# Designing a minibinder against a LysR family regulator

The target is a DNA-binding transcriptional regulator of the LysR family, from Pseudomonadota.

Target sequence: MHFDFIDLRLFIAVVEAGSITAGADRACLSLASASARIRGLEQQAGVQLLTRNSRGVHPTTAGECLLHHARQLLQQTARLQGEMSEYAQNACELRIIANTVATAAFLPELLADFLVLHPQMKIVLEEMPSTAIAQAVIEQTADIGIVADHADTRGLQRYPFRDDKLVVVIPHDHPLSAQTSVTFPQALSYDFIGLARDSALQQHLSQQALRLGRAIRFRAQVNSVEVICRMVGRGAGIAIVPHEIARHLPANRLHFIALAEPWAVRQLAIVVRQFALLPLPAQQLVTFLRQQA

Starting binder sequence: MRRRLWIMYVFKSPRSGRYIVNVYIYEGDDGDDDVSFKLFGSYFFDSEEQARRAVEVLVRRYGLKLRYEEYLDGVYTFYFSD

Computed backbone of the complex, before any changes:
Amino acid sequence: MHFDFIDLRLFIAVVEAGSITAGADRACLSLASASARIRGLEQQAGVQLLTRNSRGVHPTTAGECLLHHARQLLQQTARLQGEMSEYAQNACELRIIANTVATAAFLPELLADFLVLHPQMKIVLEEMPSTAIAQAVIEQTADIGIVADHADTRGLQRYPFRDDKLVVVIPHDHPLSAQTSVTFPQALSYDFIGLARDSALQQHLSQQALRLGRAIRFRAQVNSVEVICRMVGRGAGIAIVPHEIARHLPANRLHFIALAEPWAVRQLAIVVRQFALLPLPAQQLVTFLRQQA
Amino acid sequence: MRRRLWIMYVFKSPRSGRYIVNVYIYEGDDGDDDVSFKLFGSYFFDSEEQARRAVEVLVRRYGLKLRYEEYLDGVYTFYFSD
Repeated sequence: MHFDFIDLRLFIAVVEAGSITAGADRACLSLASASARIRGLEQQAGVQLLTRNSRGVHPTTAGECLLHHARQLLQQTARLQGEMSEYAQNACELRIIANTVATAAFLPELLADFLVLHPQMKIVLEEMPSTAIAQAVIEQTADIGIVADHADTRGLQRYPFRDDKLVVVIPHDHPLSAQTSVTFPQALSYDFIGLARDSALQQHLSQQALRLGRAIRFRAQVNSVEVICRMVGRGAGIAIVPHEIARHLPANRLHFIALAEPWAVRQLAIVVRQFALLPLPAQQLVTFLRQQA
Repeated sequence: MRRRLWIMYVFKSPRSGRYIVNVYIYEGDDGDDDVSFKLFGSYFFDSEEQARRAVEVLVRRYGLKLRYEEYLDGVYTFYFSD
């Protein structure tokens, strides 16, 4: 009997669906191809494998025999693949250096999922400013870096990771809450809770204000987006922060408004020295992180 | 045009005693007989609970919807659409 695994999967799908049409769909085949493959199986077996009645398509006694063995053959192939792959498995410690947004907003869930899938692996995650991450990857103090789109990554391979948006954060009853989006000049009319002067984000915002001939009026400058959001929620001022950090915080009574500026959207990227030269576990992690491009 | 089926096999290796989760993606085009069957990943665990949790992570991460499951000769097989 000549058959391939496509034939076996199709036969199972047809029996489970109760029709050749539905089985063909499940097996990702045209109806014509599915019918020809079923006829081919029956011709080679010298017996009918399927019958039709008022309730649909059903296996014959010979069809039940084929169904049983087809399922076992496919399962045995999976056993073979899994047991061979187990010989290639390695325990490993992976070092990641990432900026604040990646560390606080994107990586916790992704890395947790990765560790659940790979219980033999350990991860060390360190936060650094984007300006320092590329050099750390070049100098091999980390295998994987995640940077903002303004970082100089010459000499590294770069892959898209996630988009990050800056939003205006206001208390729920603020005058701006009537708007769906706010321009930066409009936001500058209000007092701000900002990050510290040495923050890359705060420096960027101050530069944008300077380009407008303006300055940001700070009521406070603090060291984390969490502190900003807690103060804004109590009515101390407004802020511009990364949306993905702020939306995961337990602070209540906040309203987020889109910042209507072309620079409000920032792109994060994964950087490595050379992907093909990374240890296999590091390649697996990079591939895993990229799957939401 | 492209139709995908995710197939997960979950079984215990008699040699190592570890639980294995093999994940495959099966794809085809409606107007063609070209079908691909690719190993998406193999995952290894010391307990059935760890393996079950890993299946849950994969289902959540890729938005998978269970279509059918079966058990035969110590192997659980799960069929998902995405």

Every structure and binding outcome described here comes from a computational prediction, not from a measurement.

1. R18S + D29W + D33Q + F37W underperforms the starting design in silico by a wide margin. Ser18 replaces a salt bridge to target Glu86 with a hydrogen bond, and Gln33 loses the hydrogen bond to target Ser33. Trp29 settles against the target's Cys28 and Leu29, while binder Arg3 loses its hold on those residues and on Asp25, so the indole may displace it. Trp37 finds no lasting partner. No single edit can be blamed.

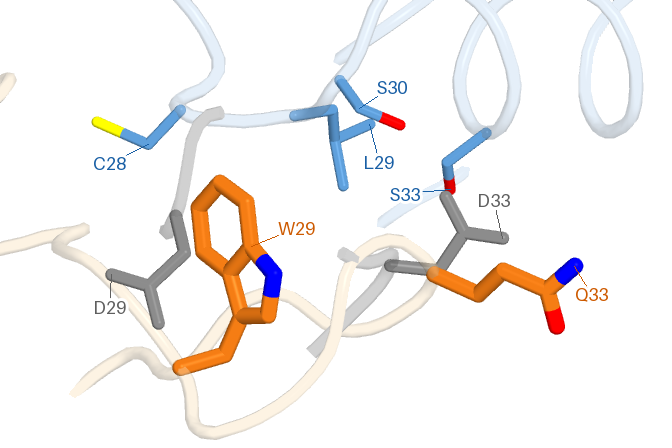
D33Q and D29W near target Cys28, Leu29, Ser30 and Ser33, with old side chains in gray, new ones in orange and target residues in blue. The close-ups each come from a single predicted structure, whose polar contacts are dashed; a bond that most other predictions lack is treated as absent in the text.

2. R4V + F37Y performs about the same as the start, which remains the running best. Both strand positions are peripheral: binder residue 4 only grazes target Cys28 before and after, and neither ring at 37 engages the target steadily. Binder Tyr26 loses contact with target Ala27 at no evident cost.

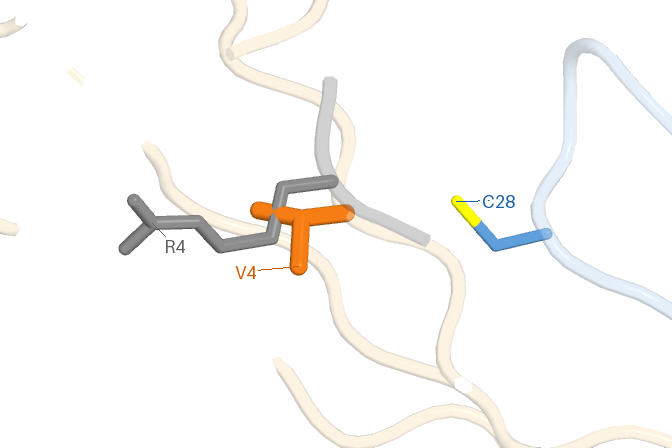
R4V beside target Cys28.

3. F37N makes no appreciable difference and is not kept. The small amide brushes target Arg9, where the phenyl ring had no consistent contact, so the interface appears not to need an aromatic group here.

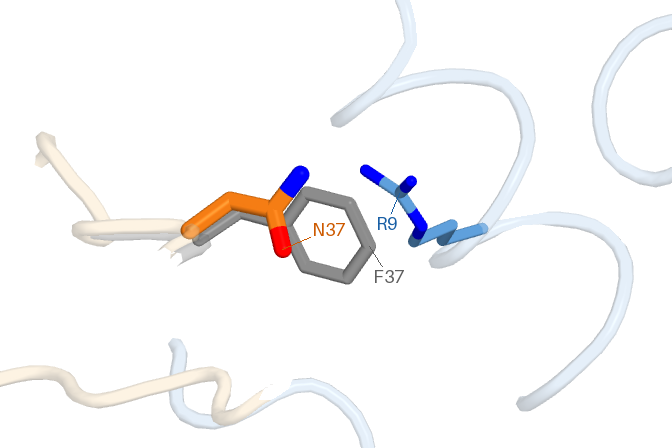
F37N beside target Arg9.

4. With G74D, the prediction stays level with the running best. This binder loop position lies near target Arg79, but the new carboxylate only skims it and forms no salt bridge. Elsewhere, binder Arg15 loses its ion pair with target Glu86.

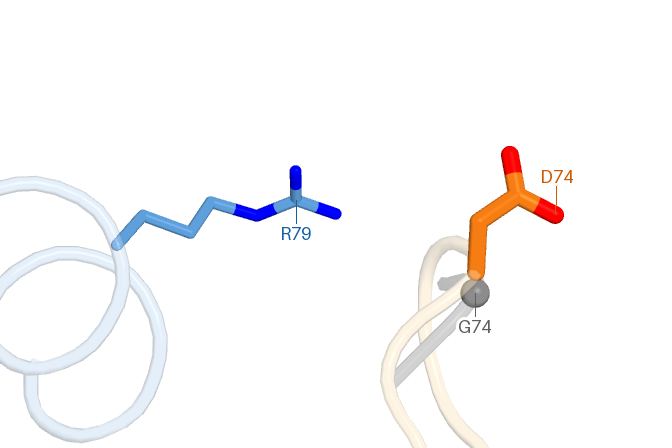
G74D beside target Arg79.

5. Y9F + R18M + F37L + D73N underperforms the running best in silico. Phe9 adds target Leu74 to the tyrosine's contacts with Gln75 and Ala78, Leu37 reaches target Arg9, and Asn73 preserves the aspartate's hydrogen bonds. Met18 gives up the salt bridge to target Glu86, though binder Ser13 now hydrogen-bonds there. With gains offsetting losses, the contacts do not explain the decline.

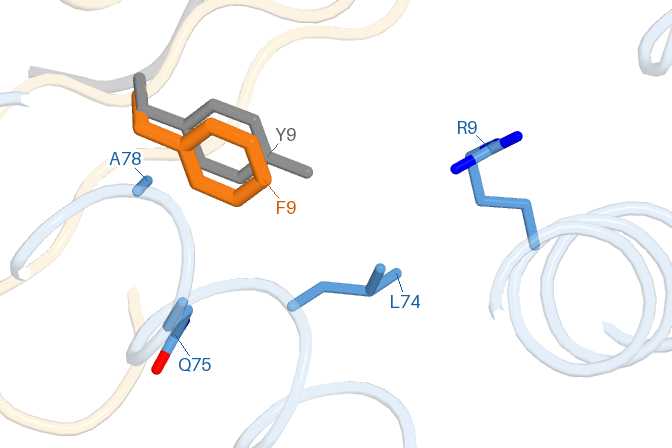
Y9F among target Arg9, Leu74, Gln75 and Ala78.

6. R18G + Y68A comes out roughly even, and the start stays in place. Gly18 abandons target Glu86, and Ala68 loses the tyrosine's hydrogen bond and most of its contact with target Glu16. Binder Ser13 again picks up Glu86, perhaps compensating. The Arg18 salt bridge thus looks dispensable, and its loss alone is unlikely to explain variants 1 and 5.

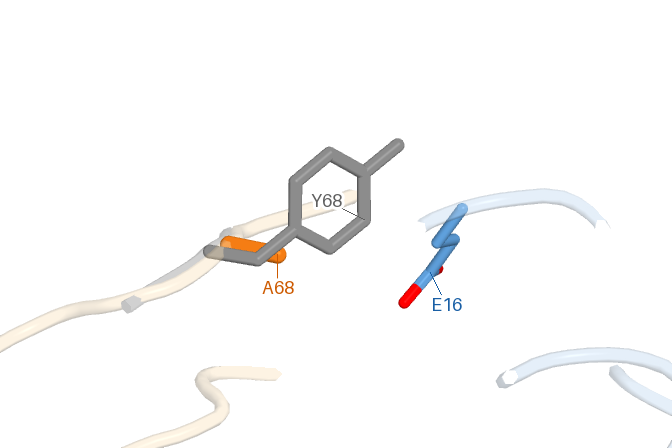
Y68A beside target Glu16.

7. In silico, Y9R + N22Y + Y68F + D73V underperforms the running best. Arg9 keeps contact with target Ala78 but not Gln75. Tyr22 lies across target Gln81 and Gly82, giving up the asparagine's hydrogen bond to the Ala78 backbone. Phe68 shifts from target Glu16 to Arg26, and Val73 trades hydrogen bonds with target Gln72 and Arg79 for a backbone one with Gln75. Poorer polar pairing along this target helix is a plausible cause.

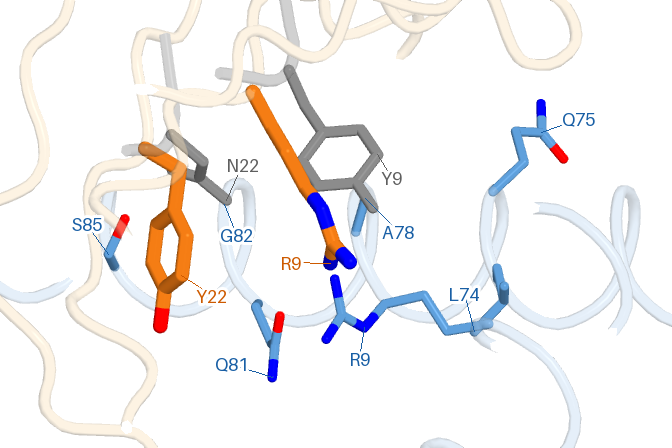
Y9R and N22Y with target Arg9, Leu74, Gln75, Ala78, Gln81, Gly82 and Ser85.

8. F11Y neither gains nor loses ground and is set aside. The binder's ring still rests against target Arg79 but slips off Ala78, and the added hydroxyl finds no hydrogen-bond partner.

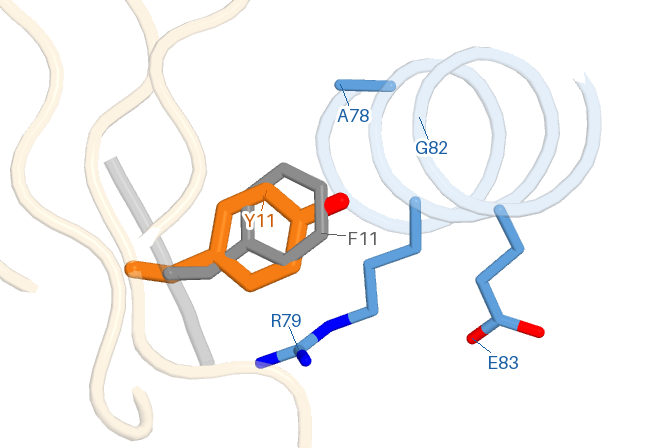
F11Y with target Ala78, Arg79, Gly82 and Glu83.

9. R61H outperforms the start in silico and becomes the running best. In the binder's helix, Arg61 sat close to target Arg162, putting two positive charges together. The shorter, mostly neutral histidine removes that pairing, keeps the contact and backbone hydrogen bond with target Phe288, and adds contact with Gln291. Relief of repulsion probably accounts for the gain, which comes even though binder Tyr62 loses its hydrogen bond to Gln291.

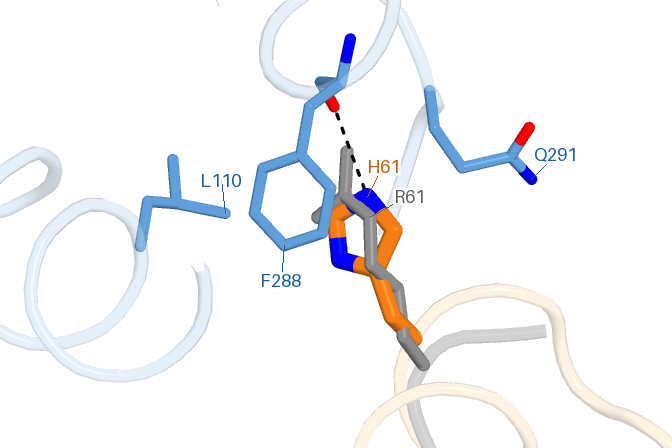
R61H with target Leu110, Phe288 and Gln291.

10. S13Y + R15M + A54L + L72F underperforms the running best severely in silico. The prediction cannot place the binder reliably, so there are no new contacts to interpret. Previously, Ser13 lay at the edge of target Glu83 and Glu86, Arg15 against Tyr87, Ala54 near Val116 and Leu117, and Leu72 against Arg71. Three edits add bulk, so crowding is conceivable but unproven.

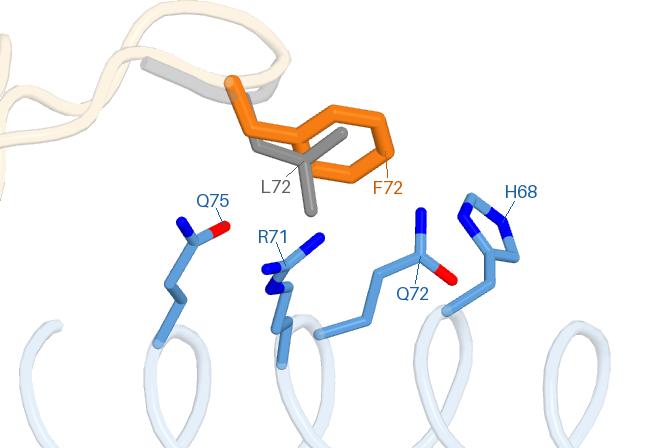
L72F, with the variant laid onto the earlier design's pose, near target His68, Arg71, Gln72 and Gln75.

11. S13N + V75M outperforms the running best in silico, and both edits are carried forward. Where serine made only glancing contact, Asn13 leans on target Glu83 and donates a hydrogen bond to Glu86. Valine reached only target Gln75, whereas the long, flexible Met75 also covers Ala78 and Arg79. Both seem to fill space along the same target helix, outweighing losses such as binder Glu70's salt bridge to target Arg71, but their contributions cannot be separated.

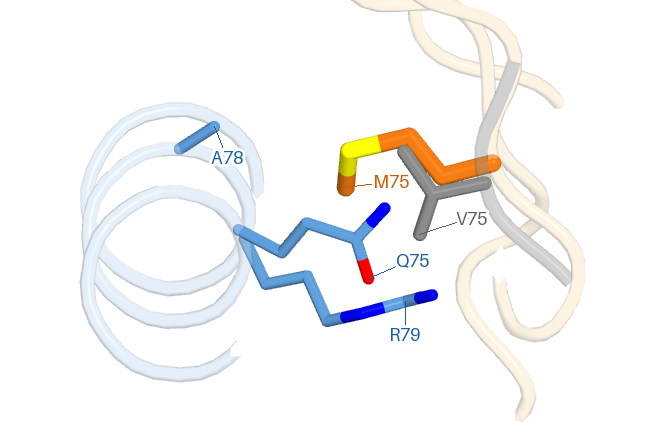
V75M against target Gln75, Ala78 and Arg79.

12. The variant S16R + I20V + D29E + Y68F underperforms in silico. Arg16 lies against target Glu86 and Tyr87 but loses the serine's hydrogen bond without forming a salt bridge. Val20, one carbon shorter than isoleucine, largely withdraws from target Gly82 and Glu83. Residue 29 stays clear of the target, and Phe68 moves from target Arg26 to Glu16. The loosening at binder positions 16 and 20 is the likeliest cause.

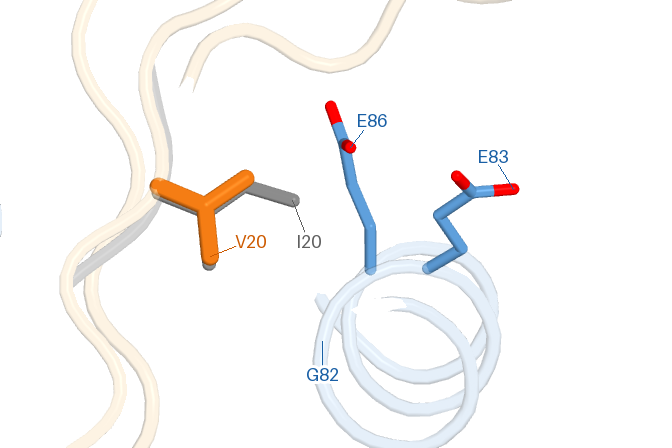
I20V facing target Gly82, Glu83 and Glu86.

13. S42V is on a par with the running best and is not retained. The valine, on a binder strand, meets target Ser85 more fully than serine did, while binder Tyr24 loses contact with target Gln81. The two may cancel.

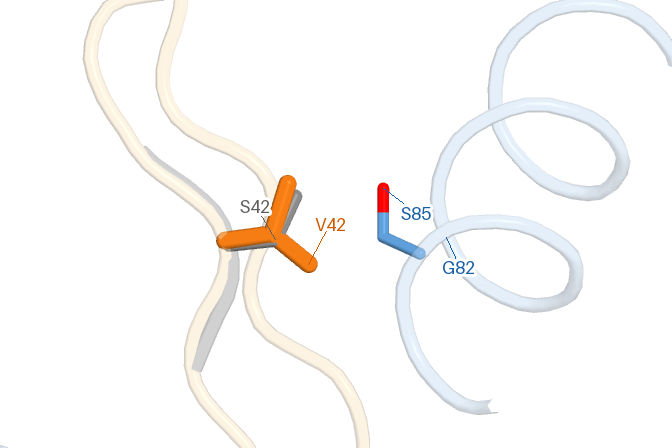
S42V near target Gly82 and Ser85.

14. Y9N + Y26L + L72F + D73N outperforms the running best in silico and takes its place. Asn9 retreats from target Ala78. Leu26 retains nonpolar contact with target Ala27 and Cys28 but gives up Arg9 and a backbone hydrogen bond. Phe72 rests on target Arg71 and Gln72, and Asn73 moves its hydrogen bonding from Gln72 to Gln75 while keeping the backbone link to Arg79. A better-seated binder turn at 72 and 73 may help, although both edits also appeared in underperforming variants and the contacts give no clear answer.

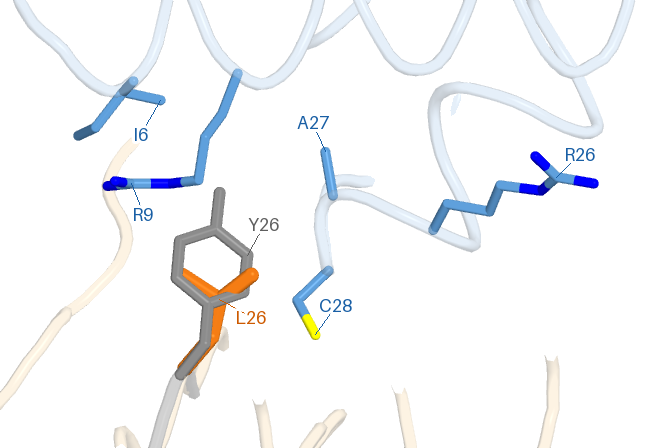
Y26L with target Ile6, Arg9, Arg26, Ala27 and Cys28.

15. I20K + N22Q heavily underperforms the running best in silico, despite new hydrogen bonds. Lys20 bonds to target Ser85 and the Gly82 backbone but leaves Glu83, and Gln22 bonds to the backbones of target Ala78 and Gly82. Meanwhile, binder Phe11, Arg18 and Phe44 lose contact with target Ala78, Glu86 and Ser85, respectively. Glycine leaves a flat patch on the target helix that isoleucine seems to fit well. The longer polar side chains may disturb that fit, and burying a lysine is costly.

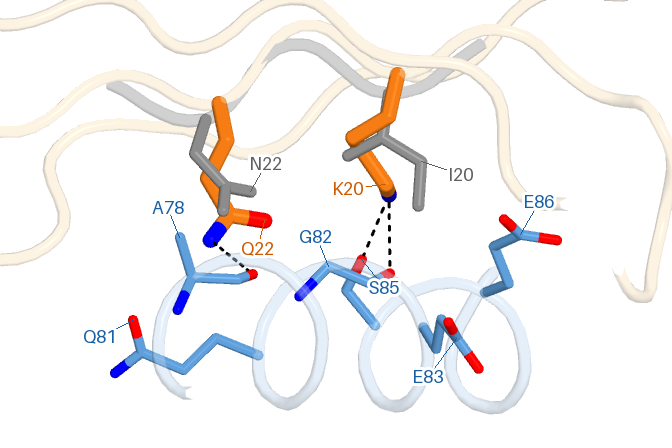
I20K and N22Q with target Ala78, Gln81, Gly82, Glu83, Ser85 and Glu86.

16. N13Y, on its own, underperforms the running best in silico by a large margin. Tyr13 hydrogen-bonds to target Glu83 but drops the asparagine's bond to Glu86. Binder Ser16 and Arg18 also lose Glu86, and Ile20 loses Glu83. The ring appears too large for this polar cluster, which may also have contributed to variant 10's outcome.

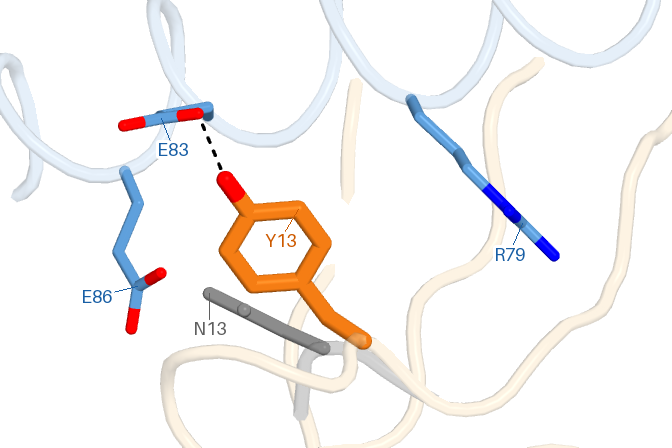
N13Y with target Arg79, Glu83 and Glu86.

The overall best is variant 14, which combines Y9N + S13N + Y26L + R61H + L72F + D73N + V75M. It far outperforms the start in silico, and its interface is predicted with confidence.

Final binder sequence: MRRRLWIMNVFKNPRSGRYIVNVYILEGDDGDDDVSFKLFGSYFFDSEEQARRAVEVLVRHYGLKLRYEEYFNGMYTFYFSD

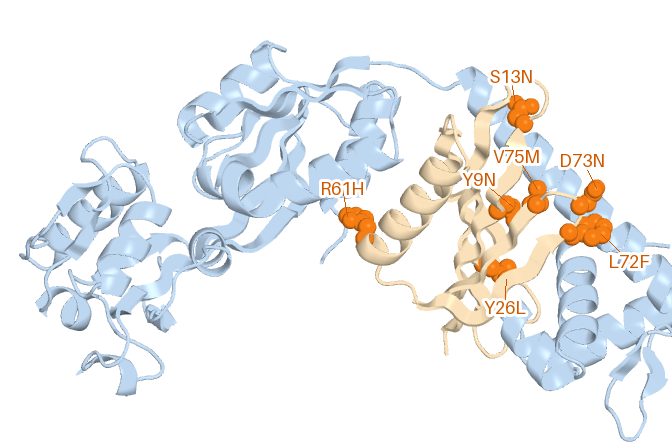
The whole final complex, with the target in pale blue, the binder in pale orange and side chains that differ from the start as orange spheres.

The predictions favor a binder that fits closely along the target helix from Arg71 to Glu86. On the binder, that means nonpolar side chains such as Phe11, Ile20 and Met75 over the target's Ala78 to Glu83 stretch, and compact hydrogen-bond donors, Asn13 and Ser16, at target Glu86. Binder Asn22 bonds to the target's Ala78 backbone, while Phe72 and Asn73 hold the Arg71 to Gln75 end.

A second patch, target Val116 and Leu117, is covered by the binder's hydrophobic Tyr43, Phe45, Val57 and Leu58, with binder Arg60 paired to target Asp113, although none of these was edited. Nearby, histidine is favored over arginine at binder position 61, close to target Phe288 and Arg162. Binder positions 4, 37, 42 and 74 tolerate the edits that tested them most directly.

The predictions argue against tyrosine at binder position 13 and, less firmly because the edits came in groups, against shrinking or charging Ile20 or enlarging Asn22. Extra hydrogen bonds bring no predicted benefit here when they come at the expense of the surrounding fit.